# Fitting a nanobody to a BLUF domain

This site on a BLUF domain-containing protein from Alphaproteobacteria mixes aromatic and aliphatic side chains with polar and charged ones, spread over strands, loops and a helical surface. A binder has to cover the greasy parts without leaving polar groups buried and unpaired.

Target: MLNYIIYYSFSRSEVSSIELEGILRKARDWNQAHEITGLLIYRFNKMFKRGNFLQIIEGPKNSILLAWERISADPRHHTITVLEDGNFVERNFSAWSMGLKNLDTEMLREVPGFININNDHFWSNPNNLKPTALELLRNFYDMG

Starting nanobody: EVQLVESGGGLVQAGGSLRLSCVASGITISKQMMAWYRQPPGNERDWVATIFRSLTFYADSVKGRFTVSRDNAKNTLYLQMNSLEPEDTATYYCWDFFTNIWGQGTLVTVSS

In silico complex, binder last:
Amino acid sequence: MLNYIIYYSFSRSEVSSIELEGILRKARDWNQAHEITGLLIYRFNKMFKRGNFLQIIEGPKNSILLAWERISADPRHHTITVLEDGNFVERNFSAWSMGLKNLDTEMLREVPGFININNDHFWSNPNNLKPTALELLRNFYDMG
Amino acid sequence: EVQLVESGGGLVQAGGSLRLSCVASGITISKQMMAWYRQPPGNERDWVATIFRSLTFYADSVKGRFTVSRDNAKNTLYLQMNSLEPEDTATYYCWDFFTNIWGQGTLVTVSS
Repeated sequence: MLNYIIYYSFSRSEVSSIELEGILRKARDWNQAHEITGLLIYRFNKMFKRGNFLQIIEGPKNSILLAWERISADPRHHTITVLEDGNFVERNFSAWSMGLKNLDTEMLREVPGFININNDHFWSNPNNLKPTALELLRNFYDMG
Repeated sequence: EVQLVESGGGLVQAGGSLRLSCVASGITISKQMMAWYRQPPGNERDWVATIFRSLTFYADSVKGRFTVSRDNAKNTLYLQMNSLEPEDTATYYCWDFFTNIWGQGTLVTVSS
């Protein structure tokens, strides 16, 4: 039995490519060590110069509780809202990955754990996601 | 200029119902992630409900009693509040995720 959490938040400031690489590398290492898989999407709003996070994480109950403690205390974001939590029978994700919207991803393309979620192949092959979770992630990615 | 204006608050007896409205201008709400929050007297703002296209989410304290919806033709977000309890007393705010703009709030007072 796997626990999951889906939440969204605002970044506290504009997040540079260097900062995003740091988030990706540190979160991937920590999540791998704690058997956490999932997807973090960072979406930049060019009009308002502000970013938003949406994340789903899945894993053992104790790992998810520890991860939530880290996420809730992280000063890089605010207005953190849990949209859904619960249980999965089996994993929806093979690893923990990070995707970006409305930013140049060229510098991150070779960083382990980065995925190009602009690719229609990613969205057309949703074998392991609940329909609601996939719809939420897609809606968040496609939001204006 | 983006503006959100709440209305429909007032005094209601416990067990009663109210429908709050949030009229938006300067944005088209049909594509937005929007939410209701409330601030009880002397407390912090608490999340109440979120709507995002066809998806809706609710705080545990309001599930089954409150319903968030919208009318795209009127560019208006609604919160239908049923089975109201004194702890629902708060100023209710509507919020647009994309712009991070809040309305001015509308006061709901639930008497016992």

Numbering is sequential along each chain, with no antibody scheme. Nothing was measured: the structures are predictions, and each outcome comes from comparing modelled interfaces. Edits always refer to the binder, and the parent is the best design so far.

## Trial 1: L55N, W95Y, F97W, T99L

Together, L55N, W95Y, F97W and T99L were predicted to make a poorer binder than the parent. In CDR2, L55 had rested against the target's E135 and L136. In CDR3, W95 had covered target Y8 and F10, F97 had touched Y8, N52, F140 and M143, and T99 had met F48. The variant could not be placed reliably, leaving the cause unclear.

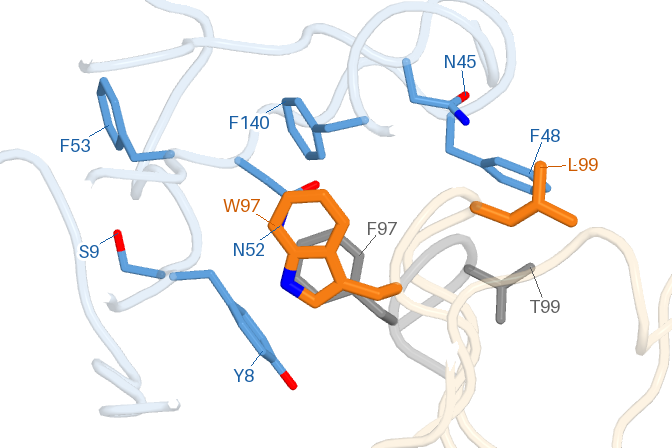
F97W and T99L near target Y8, F48 and F140, with old side chains gray, new ones orange and target residues blue. In every panel, a dashed line is a polar contact in that particular model; the text goes by what most predictions agree on, which may be fewer bonds.

## Trial 2: F57V

F57V loosened the predicted grip. The CDR2 phenylalanine had lain against target L83 and L136. Valine may be too short to span those leucines, though the variant's position was uncertain.

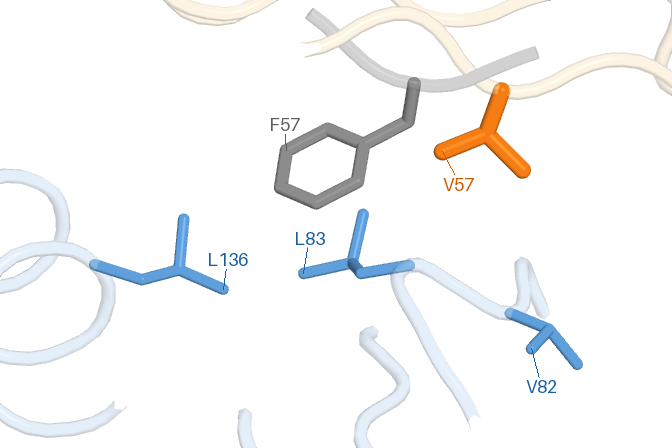
F57V beside target V82, L83 and L136.

## Trial 3: L55P, F98L

Computed binding after L55P and F98L was weaker. Proline would constrain CDR2 where it met the target helix, while leucine removed a ring from CDR3, whose backbone hydrogen-bonded there to target N45. Without a dependable model, neither edit could be singled out.

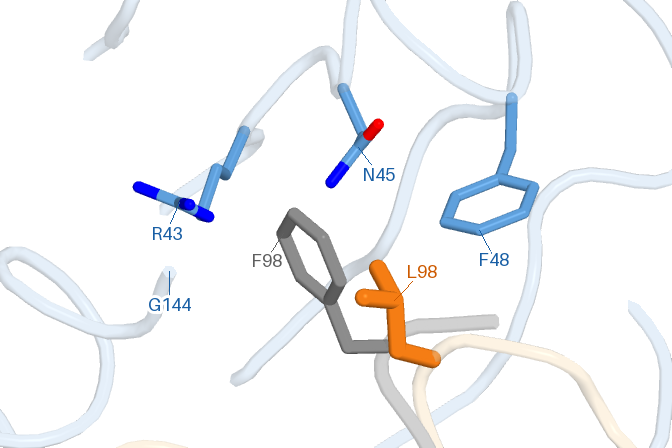
F98L near target R43, N45 and F48.

## Trial 4: T50S, F57R, F98I, N100K

With T50S, F57R, F98I and N100K, the binder was expected to hold more loosely than the parent. T50 and F57 had touched target L83, and N100 had touched F10. Positive charges may suit such nonpolar neighbours poorly, but no trustworthy placement emerged.

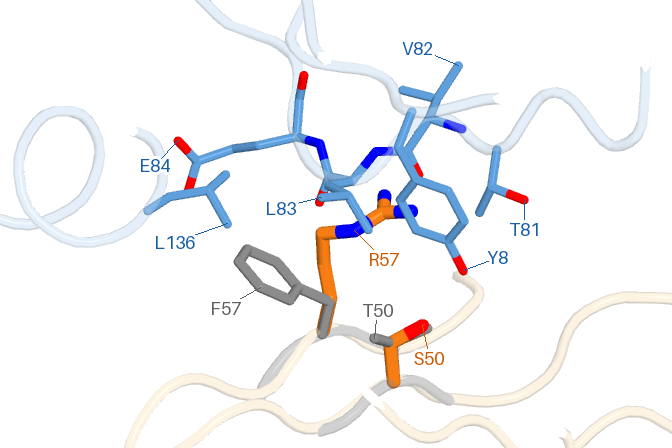
F57R and T50S near target Y8, L83 and L136, with the variant overlaid on the parent's pose.

## Trial 5: F57M

Between the parent and the F57M variant, the better predicted binder was the parent. The variant's arrangement was unresolved. Methionine is long and greasy, so the result suggested that target L83 and L136 prefer a flat, rigid ring.

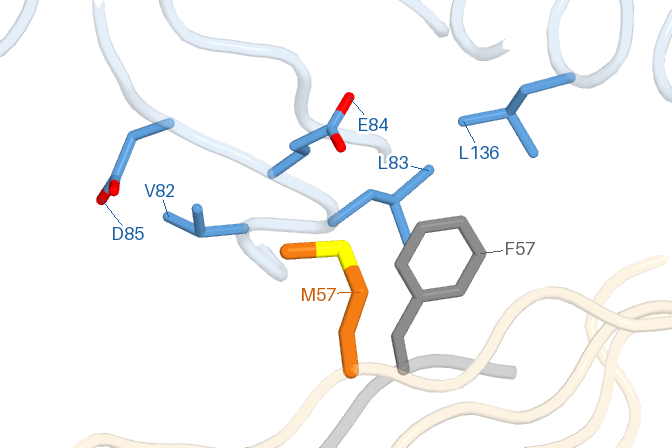
F57M beside target L83, E84 and L136.

## Trial 6: F57Y, T99Y

With F57Y and T99Y in place, the binder plausibly bound better, by prediction, and became the parent. Y57 kept the ring against target L83 and L136 and also reached E84. Y99, like threonine, touched target F48 and made a backbone hydrogen bond to R50. Either edit might have supplied the gain.

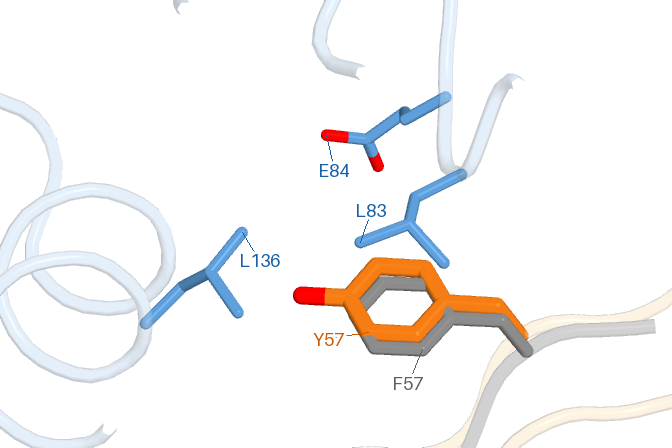
F57Y with target L83, E84 and L136.

## Trial 7: F52W, S54G

F52W and S54G were predicted to leave a much poorer binder. In CDR2, F52 had nestled among target L136, N139, F140 and M143, and S54 had hydrogen-bonded to E135. Tryptophan may crowd that spot, and glycine has no hydroxyl to offer, but the modelled complex was too uncertain to tell.

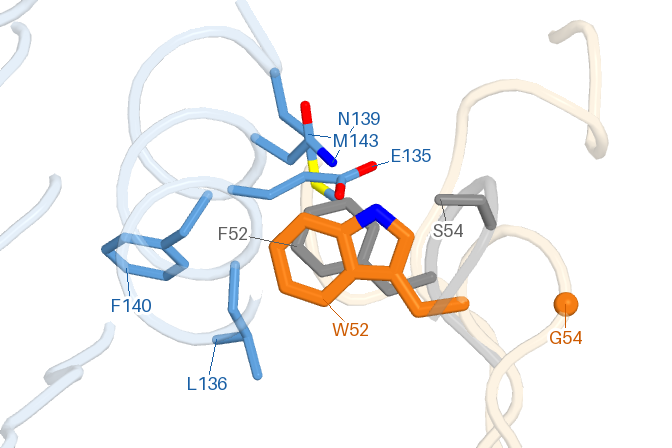
F52W and S54G near target E135, L136, N139, F140 and M143.

## Trial 8: T50G, F98Q

T50G and F98Q greatly loosened the computed grip. T50 had touched target L83, while F98 in this parent leaned against N45, F48 and G144. Both edits removed nonpolar surface, a possible explanation, although the variant found no convincing position.

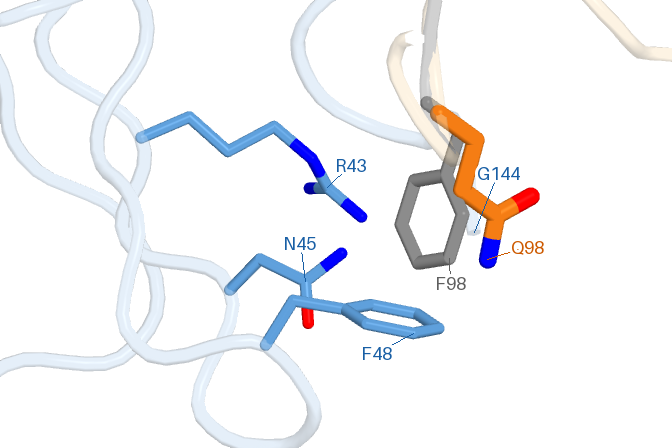
F98Q near target N45, F48 and G144, with the variant superposed on the parent's pose.

## Trial 9: W95T

Predicted binding after W95T was far stronger, and the edit was carried forward. Tryptophan had covered target Y8 and F10, whereas threonine only grazed F10. Elsewhere, binder V2 gained target F48, K31 gained M143 and M33 gained F140, while binder T50, F97 and F98 lost L83, M143 and G144, respectively. The bulky indole had perhaps prevented the rest of the surface from seating well.

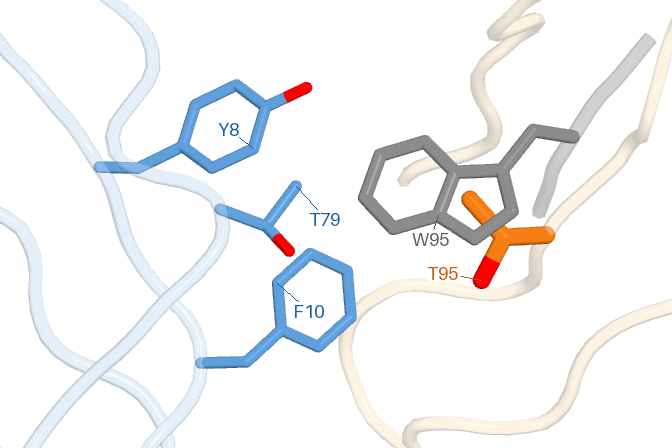
W95T beside target Y8, F10 and T79.

## Trial 10: F97N

Once F97N was made, the binder was expected to grip more loosely than the parent. Asparagine kept target Y8, F10 and the backbone hydrogen bond to N52, but gave up the ring's packing against S9, N52 and F140. Binder T50 also lost target Y8, and K31 lost M143. In this setting, apparently, nothing compensated for the smaller side chain.

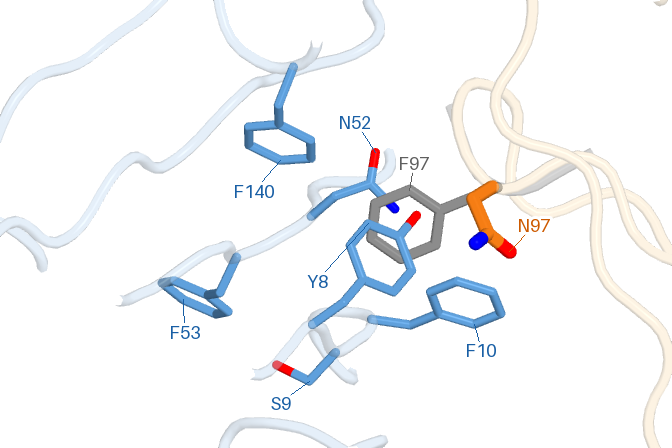
F97N among target Y8, F10, N52 and F140.

## Trial 11: F52D, L55W, F97W, I101F

Between the parent and the variant carrying F52D, L55W, F97W and I101F, the prediction strongly favored the parent. D52 hydrogen-bonded to target N139 but abandoned L136, F140 and M143, and W55 lost the leucine's hold on T132, E135 and L136. W97 reached target L54 but lost S9 and F140, while F101 still met F48. Uncovering the helix was a likely cost, though no edit was isolated.

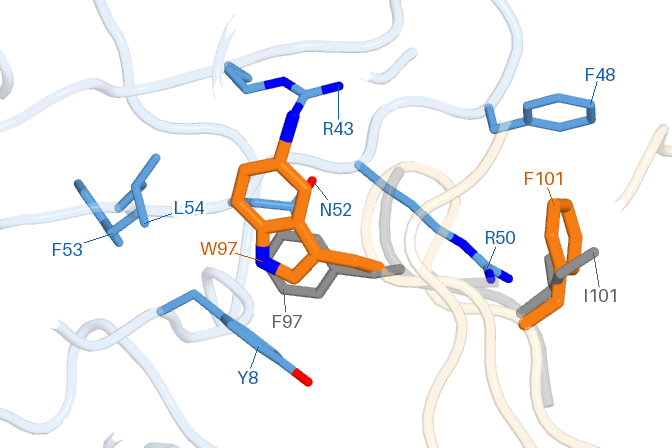
F97W and I101F near target Y8, F48, N52 and L54.

## Trial 12: T50I

With T50I, the binder was modelled as binding far worse. In this parent, the CDR2 threonine both touched target Y8 and hydrogen-bonded to it. Isoleucine keeps the branching but adds bulk and lacks the hydroxyl. Either could matter, as the variant had no reliable placement.

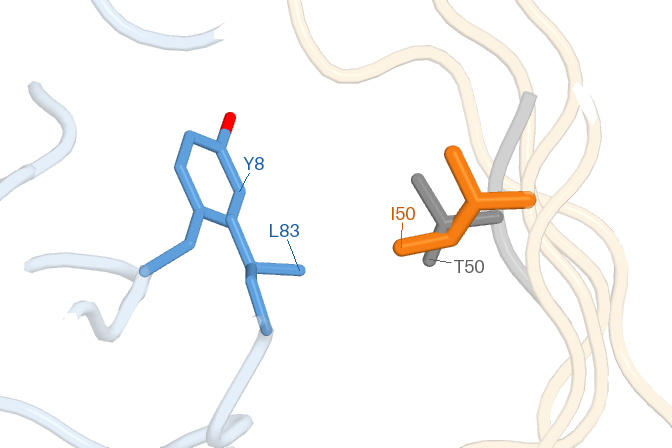
T50I beside target Y8 and L83.

## Trial 13: K31L, F98L, N100G, I101T

K31L, F98L, N100G and I101T were predicted to make a much poorer binder. L31 in CDR1 lost target M143, and T101 lost F48. L98 kept M143 but left R43 and F140, which the ring had reached in this parent. G100 retained only its backbone hydrogen bond to target R50, no longer touching F10. The thinner packing overall probably explained the decline.

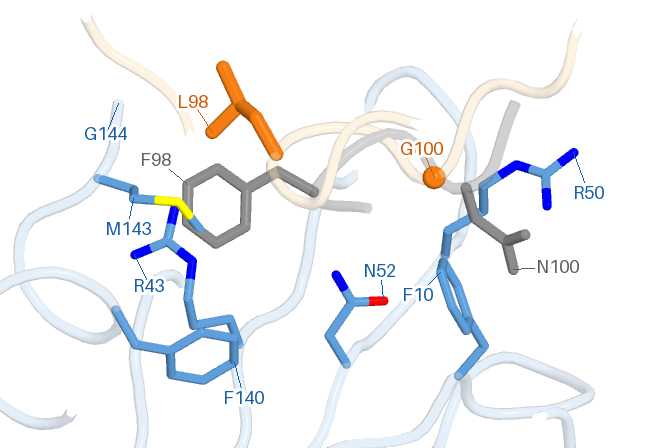
F98L and N100G near target F10, R43, R50, F140 and M143.

## Trial 14: Q32S, R53I, F97N, Y99T

Q32S, R53I, F97N and Y99T tightened the predicted grip, and all were carried forward. S32 gave up a marginal contact with target M143. I53 traded arginine's hydrogen bond to target N139 for packing against both E135 and N139. T99, the starting residue restored, kept target F48 but left N45, which now hydrogen-bonded to the backbone of binder F98.

N97 again lost target S9 and F140, but this time stayed against N52 and added a side-chain hydrogen bond to it. Binder N100 also switched its hydrogen bonding from target R50 to the G51 backbone. Since F97N alone had hurt, its value seemed to depend on the accompanying edits.

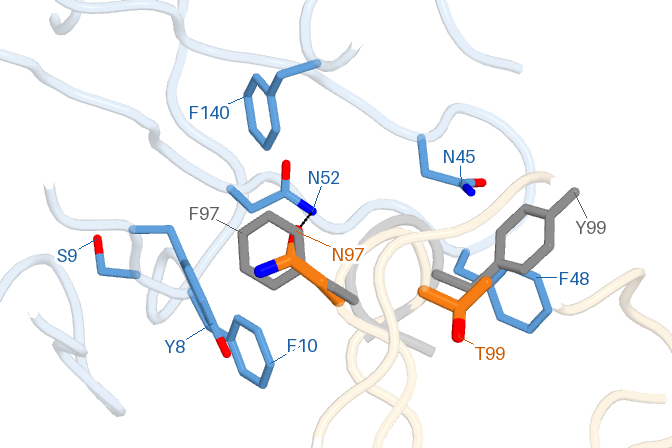
F97N and Y99T near target Y8, F10, N45, F48 and N52.

## Trial 15: F52Y, N97D, F98Y, T99S

Computed binding after F52Y, N97D, F98Y and T99S was far weaker. These modest edits added hydroxyls to rings touching target F140 and M143, put a charge beside N52 and removed a methyl near F48. Burying the new polar groups may have been costly, but the variant could not be positioned with confidence.

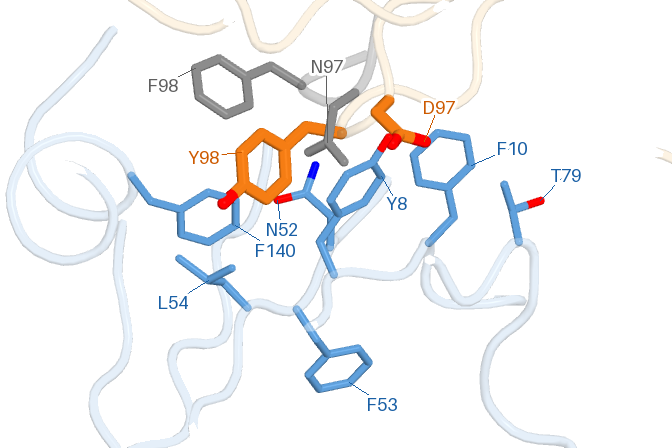
N97D and F98Y near target Y8, N52 and F140, with the variant laid over the parent's pose.

## Trial 16: T50G, D96T, F98L, N100T

With T50G, D96T, F98L and N100T, the binder was expected to hold far more loosely than the parent. D96 had made no lasting target contact, but the other edits removed the hydroxyl at target Y8, the ring against F140 and the amide near G51. The placement was too doubtful to apportion blame.

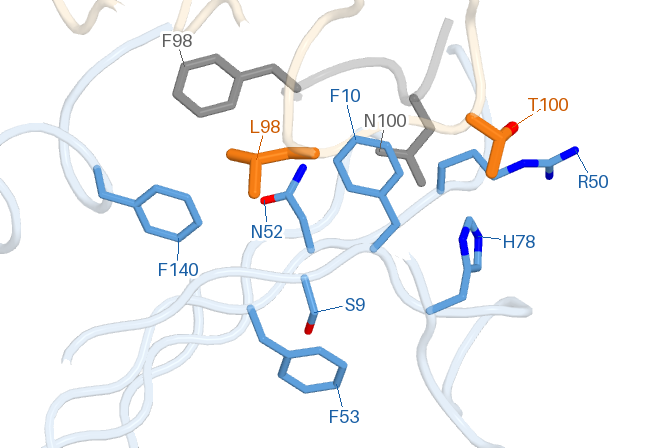
F98L and N100T near target F10, R50 and F140, with the variant overlaid on the parent's pose.

## Trial 17: F98M

Of the parent and the F98M variant, the parent was the better predicted binder. Methionine preserved the backbone hydrogen bond to target N45 but lost the ring's contacts with R43, F140 and M143. Binder I53 also slipped off target E135. A flexible chain apparently could not replace the ring's broad face.

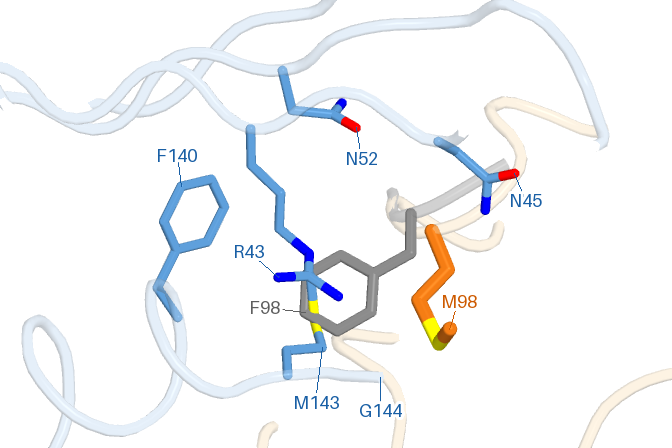
F98M near target R43, N45, F140 and M143.

## What the predictions favor

The best design came from trial 14. It differed from the start by Q32S, R53I, F57Y, W95T and F97N, and was predicted to bind far better, with a confidently modelled interface.

Final nanobody: EVQLVESGGGLVQAGGSLRLSCVASGITISKSMMAWYRQPPGNERDWVATIFISLTYYADSVKGRFTVSRDNAKNTLYLQMNSLEPEDTATYYCTDNFTNIWGQGTLVTVSS

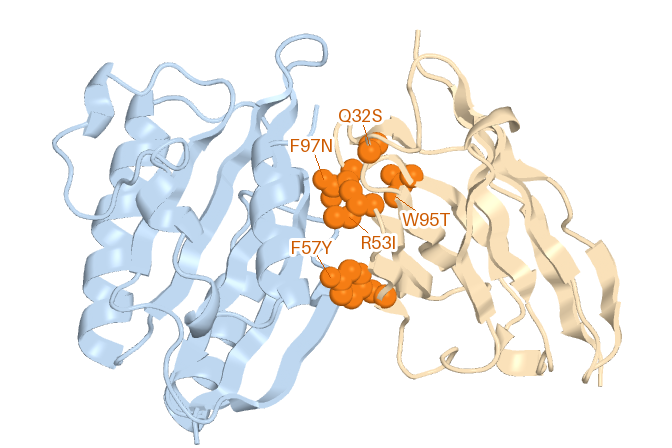
The whole final complex, with the target pale blue, the binder pale orange and side chains that differ from the start as orange spheres.

On the target helix, the predictions favored binder F52 and F98 against F140 and M143, with I53 and L55 alongside and S54 hydrogen-bonding to E135. Binder position 57 suited an aromatic ring over target L83. Near the strands, smaller polar residues did well: binder T50 bonding to target Y8, T95 in place of tryptophan, and N100 bonding to the G51 backbone. Asparagine at 97 was favored only in company, where its side chain bonded to target N52.

The clearest things to avoid, each tested alone, were tryptophan at 95, isoleucine at 50, valine or methionine at 57, and methionine at 98. Every variant replacing F52, L55 or N100 also fared worse in prediction, though always with other edits present.